Client: The site on nitrogen regulatory protein P-II from Thiomicrospira mixes exposed hydrophobic side chains with lysines, arginines and a glutamate. How does an antibody Fv cover the greasy parts without burying charges that have no partner?

The target sequence is: MDNLCNQKLVQIITSNILDTRIKKIFKKLAINSYTNLSVNGEGDSGLQSGHFDADSNVMFMVMVSEAKFEPLIAELNRDIEKGYHHFVFSLNAEVHSPKKCRPGTK

The starting Fv is: VH: EVQLVQSGAEVKKPGSSVKVSCKASGGIFRNYGMSWVRQAPGQGLEWMGAITLLFDTINYAQKFQGRVTITADESTSTAYMELSSLRSEDTAVYYCARLDFTRDAFDYWGQGTLVTVSS VL: NFMLTQPHSVSESPGKTVTISCTRSSGSIDRFDVQWYQQRPGSAPTTVIYEDNQRPSGVPDRFSGSIDSSSNSASLTISGLKTEDEADYYCQSSTGLIGSKIFGGGTKLTVL

Folding the sequences together gives this model.
Amino acid sequence: MDNLCNQKLVQIITSNILDTRIKKIFKKLAINSYTNLSVNGEGDSGLQSGHFDADSNVMFMVMVSEAKFEPLIAELNRDIEKGYHHFVFSLNAEVHSPKKCRPGTK
Amino acid sequence: EVQLVQSGAEVKKPGSSVKVSCKASGGIFRNYGMSWVRQAPGQGLEWMGAITLLFDTINYAQKFQGRVTITADESTSTAYMELSSLRSEDTAVYYCARLDFTRDAFDYWGQGTLVTVSS
Amino acid sequence: NFMLTQPHSVSESPGKTVTISCTRSSGSIDRFDVQWYQQRPGSAPTTVIYEDNQRPSGVPDRFSGSIDSSSNSASLTISGLKTEDEADYYCQSSTGLIGSKIFGGGTKLTVL
Repeated sequence: MDNLCNQKLVQIITSNILDTRIKKIFKKLAINSYTNLSVNGEGDSGLQSGHFDADSNVMFMVMVSEAKFEPLIAELNRDIEKGYHHFVFSLNAEVHSPKKCRPGTK
Repeated sequence: EVQLVQSGAEVKKPGSSVKVSCKASGGIFRNYGMSWVRQAPGQGLEWMGAITLLFDTINYAQKFQGRVTITADESTSTAYMELSSLRSEDTAVYYCARLDFTRDAFDYWGQGTLVTVSS
Repeated sequence: NFMLTQPHSVSESPGKTVTISCTRSSGSIDRFDVQWYQQRPGSAPTTVIYEDNQRPSGVPDRFSGSIDSSSNSASLTISGLKTEDEADYYCQSSTGLIGSKIFGGGTKLTVL
């Protein structure tokens, strides 16, 4: 397939109090499609380890093109630099749902 | 409906300590940060430190490190700032200010507490 | 560590427009959001701008904030000046530790 649809799956774990901060970043970048989940987790204490109260966390899952990936990471890092710790990681993803290959397309 | 009510004015001698309280009403106390800001007579605003219970973190300005202790009692929705080894230059109005994590900005301020350090 | 530098004072007549600058000494002004606080004599400060250019509810739209990346500065603009706007104004930015802030030196606005 010469026209494979490759995107970044970005996952963001943060406090549910900070969910509005993440949604504001998505709005700024015209990212209109994402999934969020209430999540529980266990980790080291302290904000740098990503430790949060298990009862109060949310995970965002968002598929973005390379064009939106770097701006998204930059905005999330700007927030982290303010001290609002978000645990952010990404995976390369091959999209098999043809209508989903162009981010921002209906 | 949000109010930050601080303890009353204090007169202290050099070398002593002062502990100022800030009682918050309206909202869930741990969902916000509490900062302490002082203003010496005729001077500008100076950030001293903040407690953020949600993130289990207390940060102090380097200038006050070792002399300031910030605490909170979640059951009474009250934050405290204690400044030790007082000097005459610590004469100032001390404010608490609530940090809105959504805006990363102070949304409410206490009325201020005058601390006068004199012999 | 960085500084936020404001003019010590500005003045302008009622009905006119004034702009108060806030220049960052190191690092980019774009890195963190800028807030503006108003402090009338004898009163606690109140927020007039957050997130560079957003107004809290109850703040008139004649107050506006902006960022100039080329001069590494933020600005508070007050149009249609009223005598009640006479106050001290402080800009503020974050330092990278949760809750940690730096204030500008403050600007005394006189409305003549």

Consultant: All structures and binding effects here are predictions, and none of these binders has been made or tested. Numbering is sequential along each chain, with H: and L: marking the binder's heavy and light chains; unprefixed residues belong to the target. At the start, the heavy chain covers I17, L18 and Y84, while the light chain meets K24, R78, E81 and K82.

Client: What happens with H:F55->I, H:T102->W and L:L97->Y?

Consultant: H:F55 rests against L18 and Y84, H:T102 touches T20 and makes backbone hydrogen bonds with R21 and K24, and L:L97 grazes E81, K82 and G83. The mutant is far less likely to bind, by the model. It has no reliable pose, so crowding by the tryptophan is only a guess.

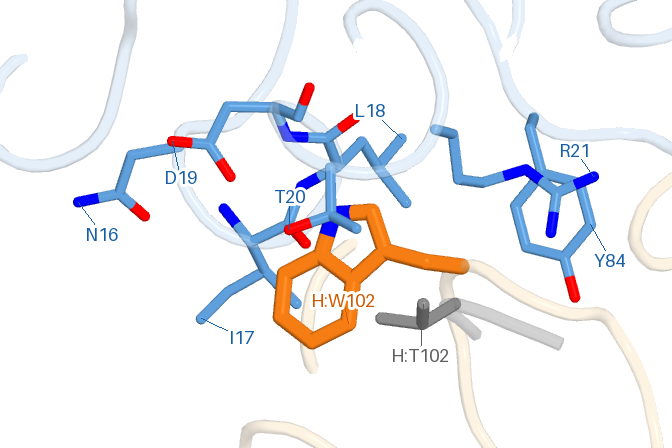
H:T102->W is overlaid on the earlier pose near T20 and R21, with the old side chain gray, the new one orange and target residues blue. These views use one predicted model apiece and draw its polar contacts as dashes; only those that persist from model to model count as bonds in the text.

Client: What about L:S28->N, L:F32->Y and L:I98->M?

Consultant: L:S28 has no lasting contact, L:F32 lies against E81 and K82, and L:I98 against G83 and Y84. Predicted binding is about the same, so the start remains the running best. Methionine keeps the isoleucine's contacts, the tyrosine only brushes the target, and the asparagine stays unengaged.

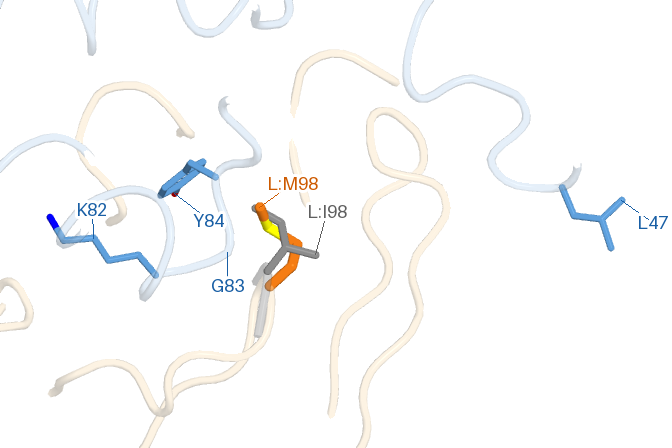
L:I98->M is shown beside G83 and Y84.

Client: And H:N31->T, L:E51->F and L:L97->N?

Consultant: H:N31 touches I17, L:E51 forms a salt bridge with K24, and L:L97 skims the surface around K82. This is a large predicted loss. No dependable pose emerges, but leaving K24 without its countercharge is a plausible cause.

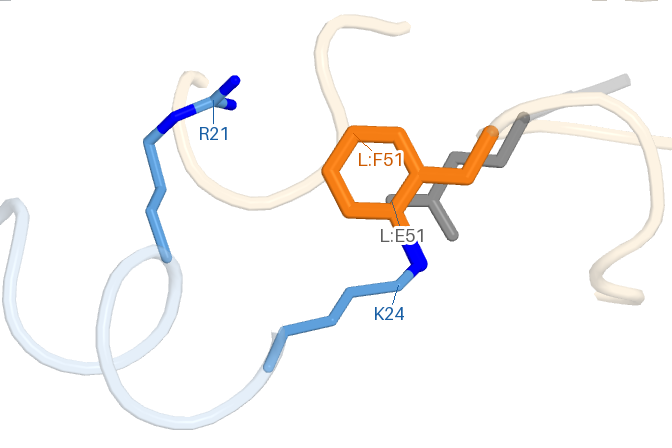
L:E51->F is shown with R21 and K24.

Client: How do H:T102->D, L:S94->Y and L:I98->R fare?

Consultant: H:T102 sits by T20, R21 and K24, L:S94 has no regular partner, and L:I98 covers G83 and Y84. The swaps are expected to enhance affinity greatly, and all three enter the running best.

H:D102 hydrogen-bonds to T20 and keeps the backbone bond with K24, L:Y94 leans on K82, and L:R98 grazes I80 and E81. The pose shifts, bringing H:L54 onto S15 and L18 and H:F101 onto L18, while L:D30 loses its backbone bond with R78. An acid near basic residues and fuller cover of L18 may both contribute, but no single swap can take the credit.

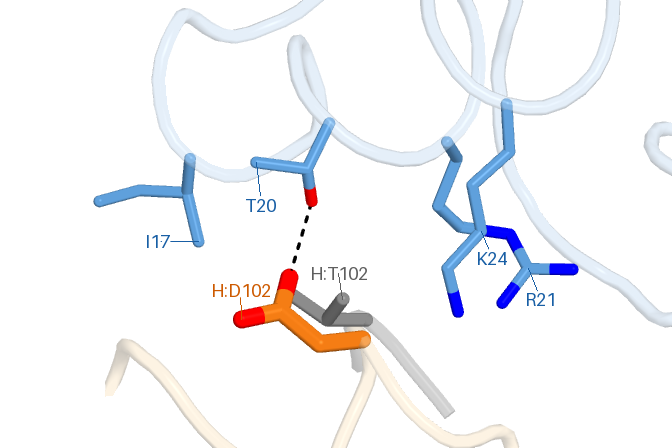
H:T102->D is shown among I17, T20, R21 and K24.

Client: From there, what do H:F55->L, L:R31->L and L:E51->M do?

Consultant: H:F55 now contacts L18, Y84 and the target's H85. L:R31 lies along R78, makes a backbone bond with it and pairs with E81, while L:E51 pairs with K24. These swaps are expected to hurt badly. The pose is uncertain, though removing two salt bridges and an aromatic ring could explain the result.

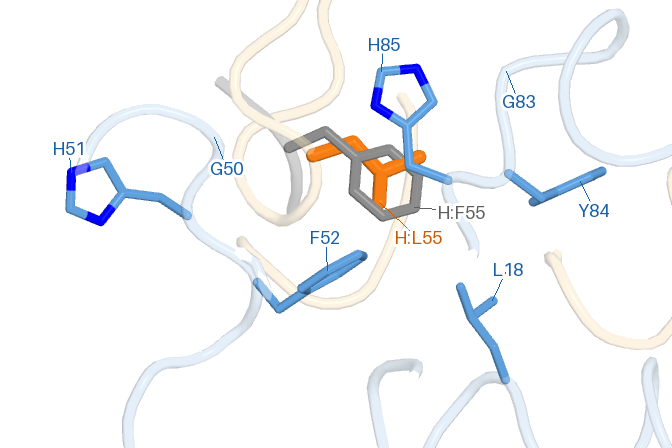
H:F55->L is shown near the target's L18, Y84 and H85.

Client: What of H:D56->G, H:D102->A and L:D33->Q?

Consultant: H:D56 has no stable contact, H:D102 bonds with T20 and K24, and L:D33 pairs with K82. The prediction hardly moves, and the running best stands. Alanine keeps the backbone bond with K24 and glutamine hydrogen-bonds to K82, although H:L54 leaves L18. Apparently none of these three negative charges is essential.

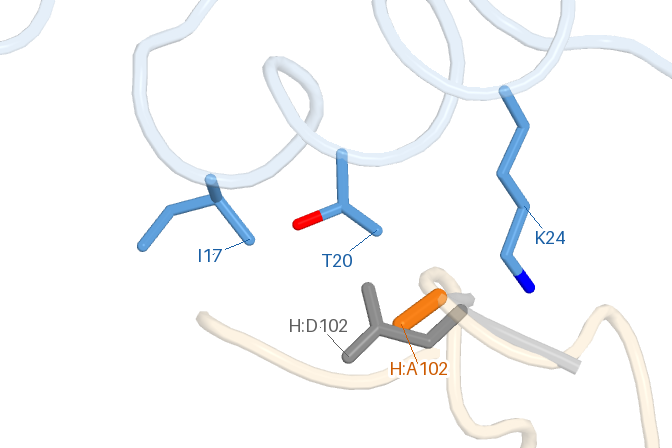
H:D102->A is shown with I17, T20 and K24.

Client: Suppose the swaps are H:F55->V, L:E51->D and L:G99->S.

Consultant: H:F55 covers the L18 and Y84 patch, L:E51 reaches K24, and L:G99 bonds backbone to backbone with E81. By the model, binding becomes much less likely. With no trustworthy pose, the cause stays open: valine may cover too little, aspartate may fall short, or serine may disturb the loop.

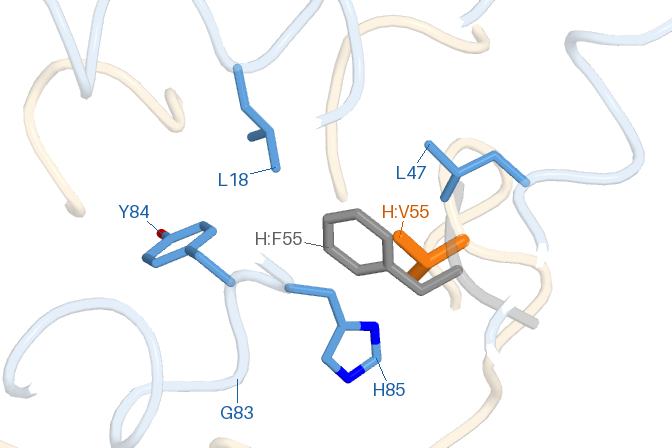
H:F55->V is shown beside L18, G83 and Y84.

Client: And L:D33->E, L:Y94->F and L:R98->G?

Consultant: L:D33 and L:Y94 both meet K82, while L:R98 scarcely reaches I80 and E81. Expected affinity is essentially level, so nothing carries forward. Glutamate bridges both R78 and K82, phenylalanine still rests on K82, and H:D104 gains a salt bridge with R21. Extra ion pairs need not help, perhaps because forming them costs hydration.

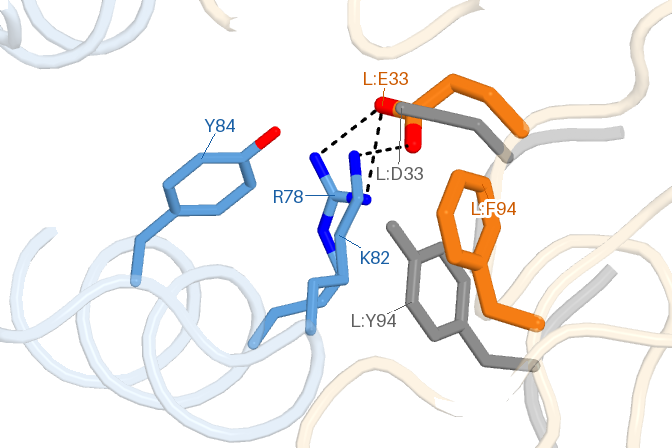
L:D33->E and L:Y94->F are shown with R78, K82 and Y84.

Client: What follows from H:N31->W, H:L54->Q and H:D100->W?

Consultant: H:N31 touches I17, H:L54 spans S15, I17 and L18, and H:D100 brushes Y84. A large loss is predicted. H:W31 and H:Q54 contact only I17, and H:W100 finds no steady partner. H:F55 moves off Y84 toward S15 and I17, and H:D102 loses its bond to T20. Poorer cover of the hydrophobic patch is a likely reason.

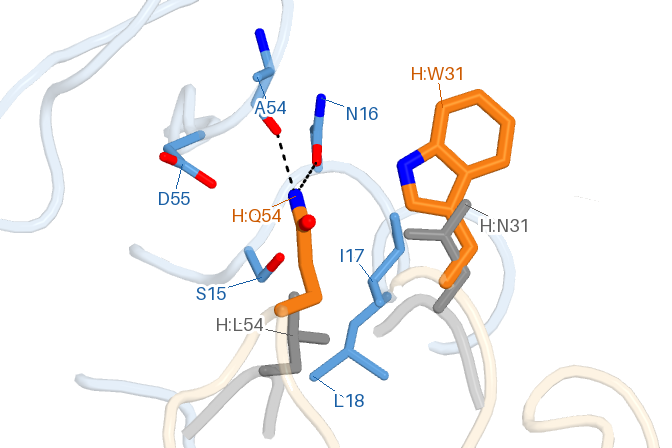
H:L54->Q and H:N31->W are shown around S15, I17 and L18.

Client: How about L:D33->W, L:E51->Q and L:R98->Y?

Consultant: The two acids pair with K82 and K24 respectively, and L:R98 makes only glancing contact. This combination is expected to reduce affinity sharply. It yields no convincing pose. Every mutant replacing L:E51 shares that fate, which suggests the glutamate matters, although it never changes alone.

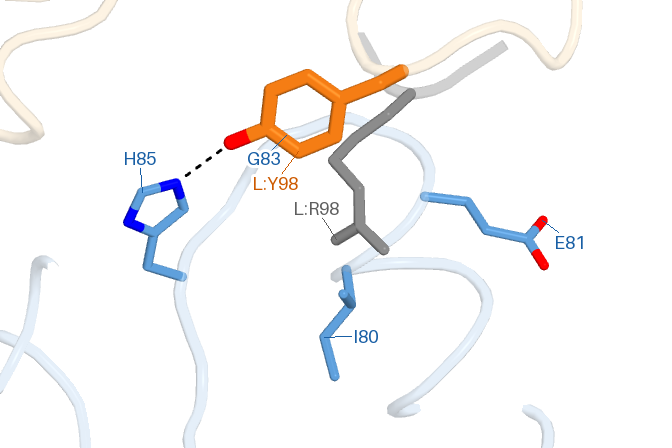
L:R98->Y is shown near I80, E81 and G83.

Client: What do H:N31->M, H:L54->T and H:F101->W give?

Consultant: H:N31 and H:L54 share I17, with the leucine also on S15 and L18. H:F101 contacts L18 and Y84 and has a backbone bond with R21. The model makes this mutant far less likely to bind.

Tryptophan keeps the phenylalanine's contacts and adds I17, methionine reaches the target's A54, and H:R30 pairs with the target's D55. However, threonine touches only I17, and H:F55 again leaves Y84. The new contacts seem unable to replace that packing.

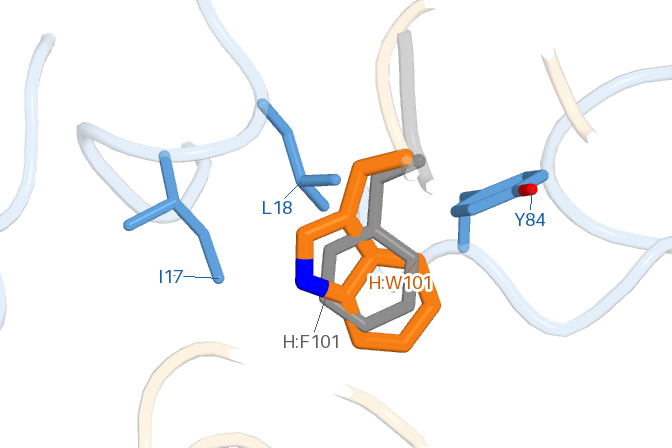
H:F101->W is shown against I17, L18 and Y84.

Client: And H:N31->Y, H:F101->M and H:D104->L?

Consultant: H:N31 sits on I17 and H:F101 on L18 and Y84. H:D104 pairs with K82 and both touches and hydrogen-bonds to Y84. The predicted loss is large. In a shifted pose, tyrosine moves to the target's A54, methionine merely skims the patch, and H:D102 loses its bonds with T20 and K24. Leucine lies against K82, G83 and Y84, but probably cannot make up for the aspartate's polar links, even with new backbone bonds nearby.

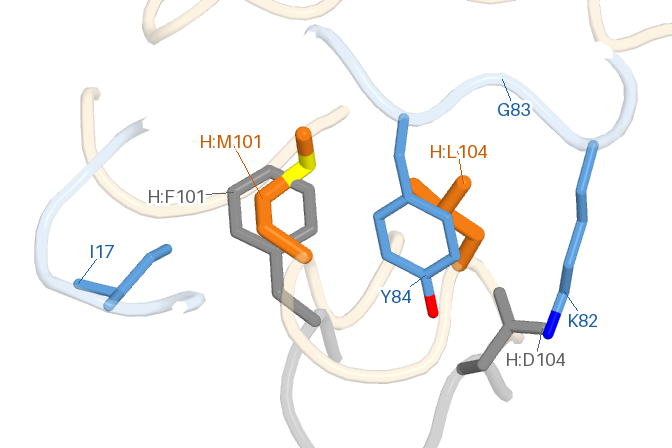
H:D104->L and H:F101->M are shown near I17, K82 and Y84, with the old binder overlaid on the new pose.

Client: What about H:D100->W, L:R31->Y and L:G99->H?

Consultant: H:D100 grazes Y84, L:R31 engages R78 and E81, and L:G99 bonds to the E81 backbone. Together the swaps are expected to hurt severely. There is no reliable pose to explain why. Both mutants replacing L:G99 fare badly, so a side chain may obstruct that close backbone approach, but the bulky H:W100 is also suspect.

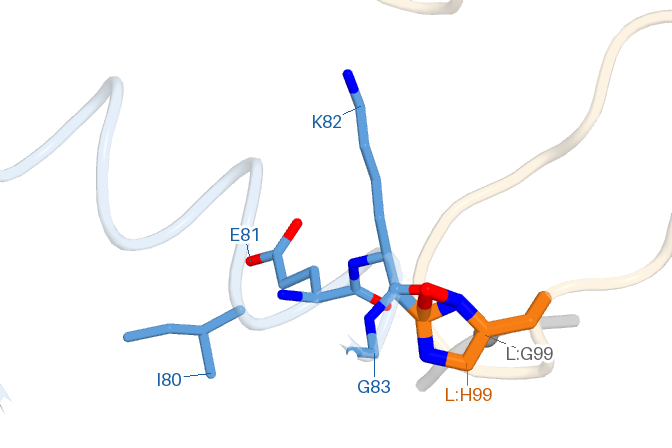
L:G99->H is shown beside I80, E81, K82 and G83.

Client: Where do L:R31->N, L:F32->Y and L:Y94->D lead?

Consultant: L:R31 holds R78 and E81, L:F32 lies across E81 and K82, and L:Y94 rests on K82. This mutant is less likely to bind, by the model. The pose shifts: asparagine engages R78 alone, tyrosine hydrogen-bonds to E81, and aspartate still touches K82. The hydrogen bonds may not repay the lost salt bridge and ring packing.

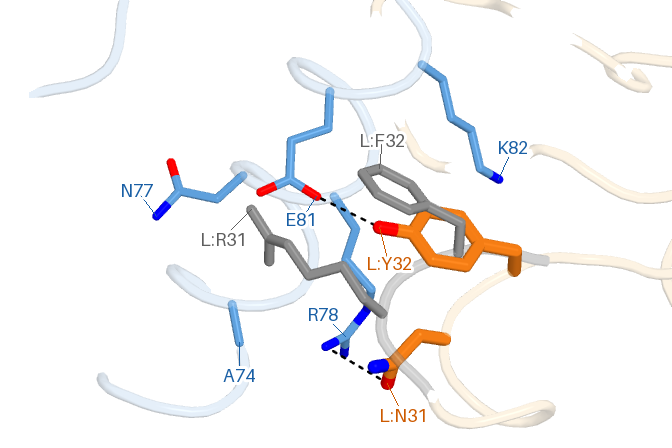
L:F32->Y and L:R31->N are shown with R78, E81 and K82.

Client: And H:D100->S, L:Y94->N and L:R98->P?

Consultant: H:D100 and L:R98 touch the target only lightly, while L:Y94 leans on K82. No real change is predicted, and the running best stays. All three new residues make marginal contact, and both the H:D104 salt bridge with K82 and the L:G99 bond with E81 disappear. The contacts do not explain why this costs so little.

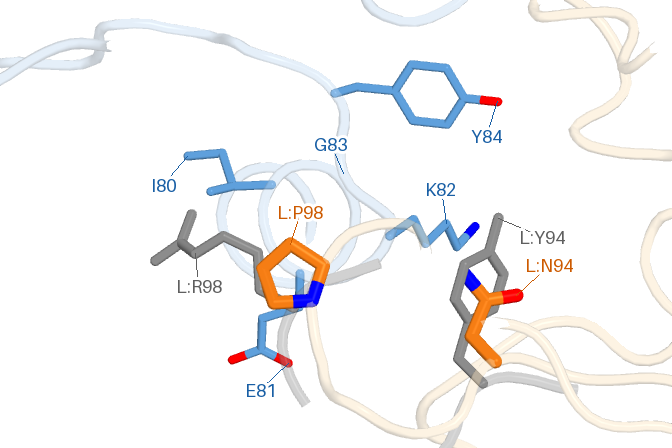
L:R98->P and L:Y94->N are shown near E81, K82 and G83.

Client: What happens with L:R31->Y, L:F32->W and L:D52->N?

Consultant: L:R31 lies along R78 and pairs with E81, L:F32 covers E81 and K82, and L:D52 has no lasting contact. This is a predicted gain, and all three swaps join the running best.

Tyrosine keeps the R78 contacts and replaces the salt bridge with packing and a hydrogen bond to E81. Tryptophan covers E81 and K82, while asparagine stays unengaged. Broad rings plausibly suit the carbon stems of these charged residues, though no swap is isolated. The earlier loss involving L:R31->Y therefore probably depends on its companion swaps.

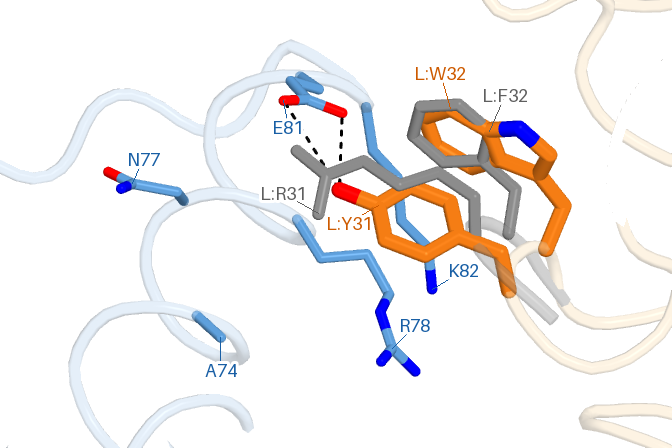
L:R31->Y and L:F32->W are shown against R78, E81 and K82.

Client: How do H:F55->N, H:D100->V and L:W32->E fare?

Consultant: H:F55 contacts the target's L18, Y84 and H85, H:D100 brushes Y84, and L:W32 covers E81 and K82. They are expected to reduce affinity greatly. Asparagine touches the target's H85 and bonds to the G83 backbone but gives up L18 and Y84, and valine finds no partner. Glutamate bridges R78 and K82, while L:Y31 loses its R78 packing and E81 hydrogen bond. Polar contacts again seem a poor trade for aromatic cover.

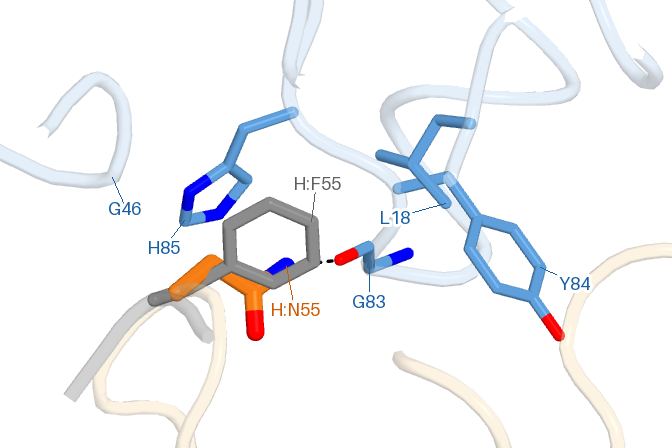
H:F55->N is shown with the target's L18, G83, Y84 and H85.

Client: Which design comes out best overall?

Consultant: The one carrying H:T102->D, L:R31->Y, L:F32->W, L:D52->N, L:S94->Y and L:I98->R. It is far more likely to bind than the start, by the model, and its interface is confidently predicted.

Its sequence is: VH: EVQLVQSGAEVKKPGSSVKVSCKASGGIFRNYGMSWVRQAPGQGLEWMGAITLLFDTINYAQKFQGRVTITADESTSTAYMELSSLRSEDTAVYYCARLDFDRDAFDYWGQGTLVTVSS VL: NFMLTQPHSVSESPGKTVTISCTRSSGSIDYWDVQWYQQRPGSAPTTVIYENNQRPSGVPDRFSGSIDSSSNSASLTISGLKTEDEADYYCQSYTGLRGSKIFGGGTKLTVL

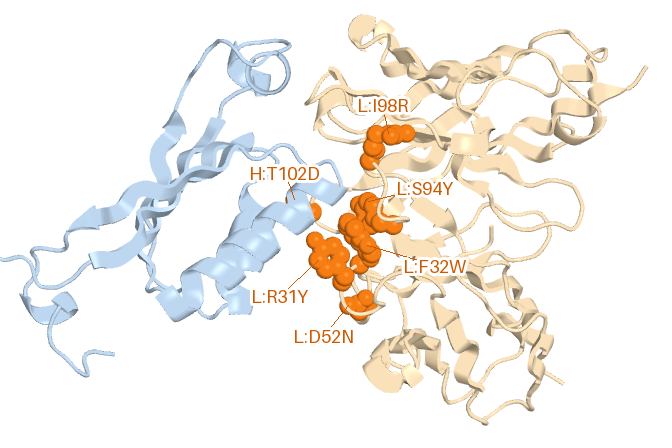
The whole complex shows the target in pale blue and the binder in pale orange, with side chains that differ from the start as orange spheres.

Client: So what does this target want from a binder?

Consultant: The predictions favor hydrophobic cover over I17, L18 and Y84, supplied by H:L54, H:F55 and H:F101. Around it, they favor L:E51 facing K24, H:D104 bonding to Y84, and the aromatic L:Y31 and L:W32 along R78, E81 and K82. Glycine looks safest at L:99. There is more freedom at H:102, L:94 and L:98, and L:33 accepts either acid or glutamine opposite K82.

Because the swaps come in groups, these preferences are inferences. The predictions argue against smaller or polar side chains at H:54 and H:55, replacing L:E51, putting tryptophan at H:100, and adding salt bridges at the expense of hydrophobic packing.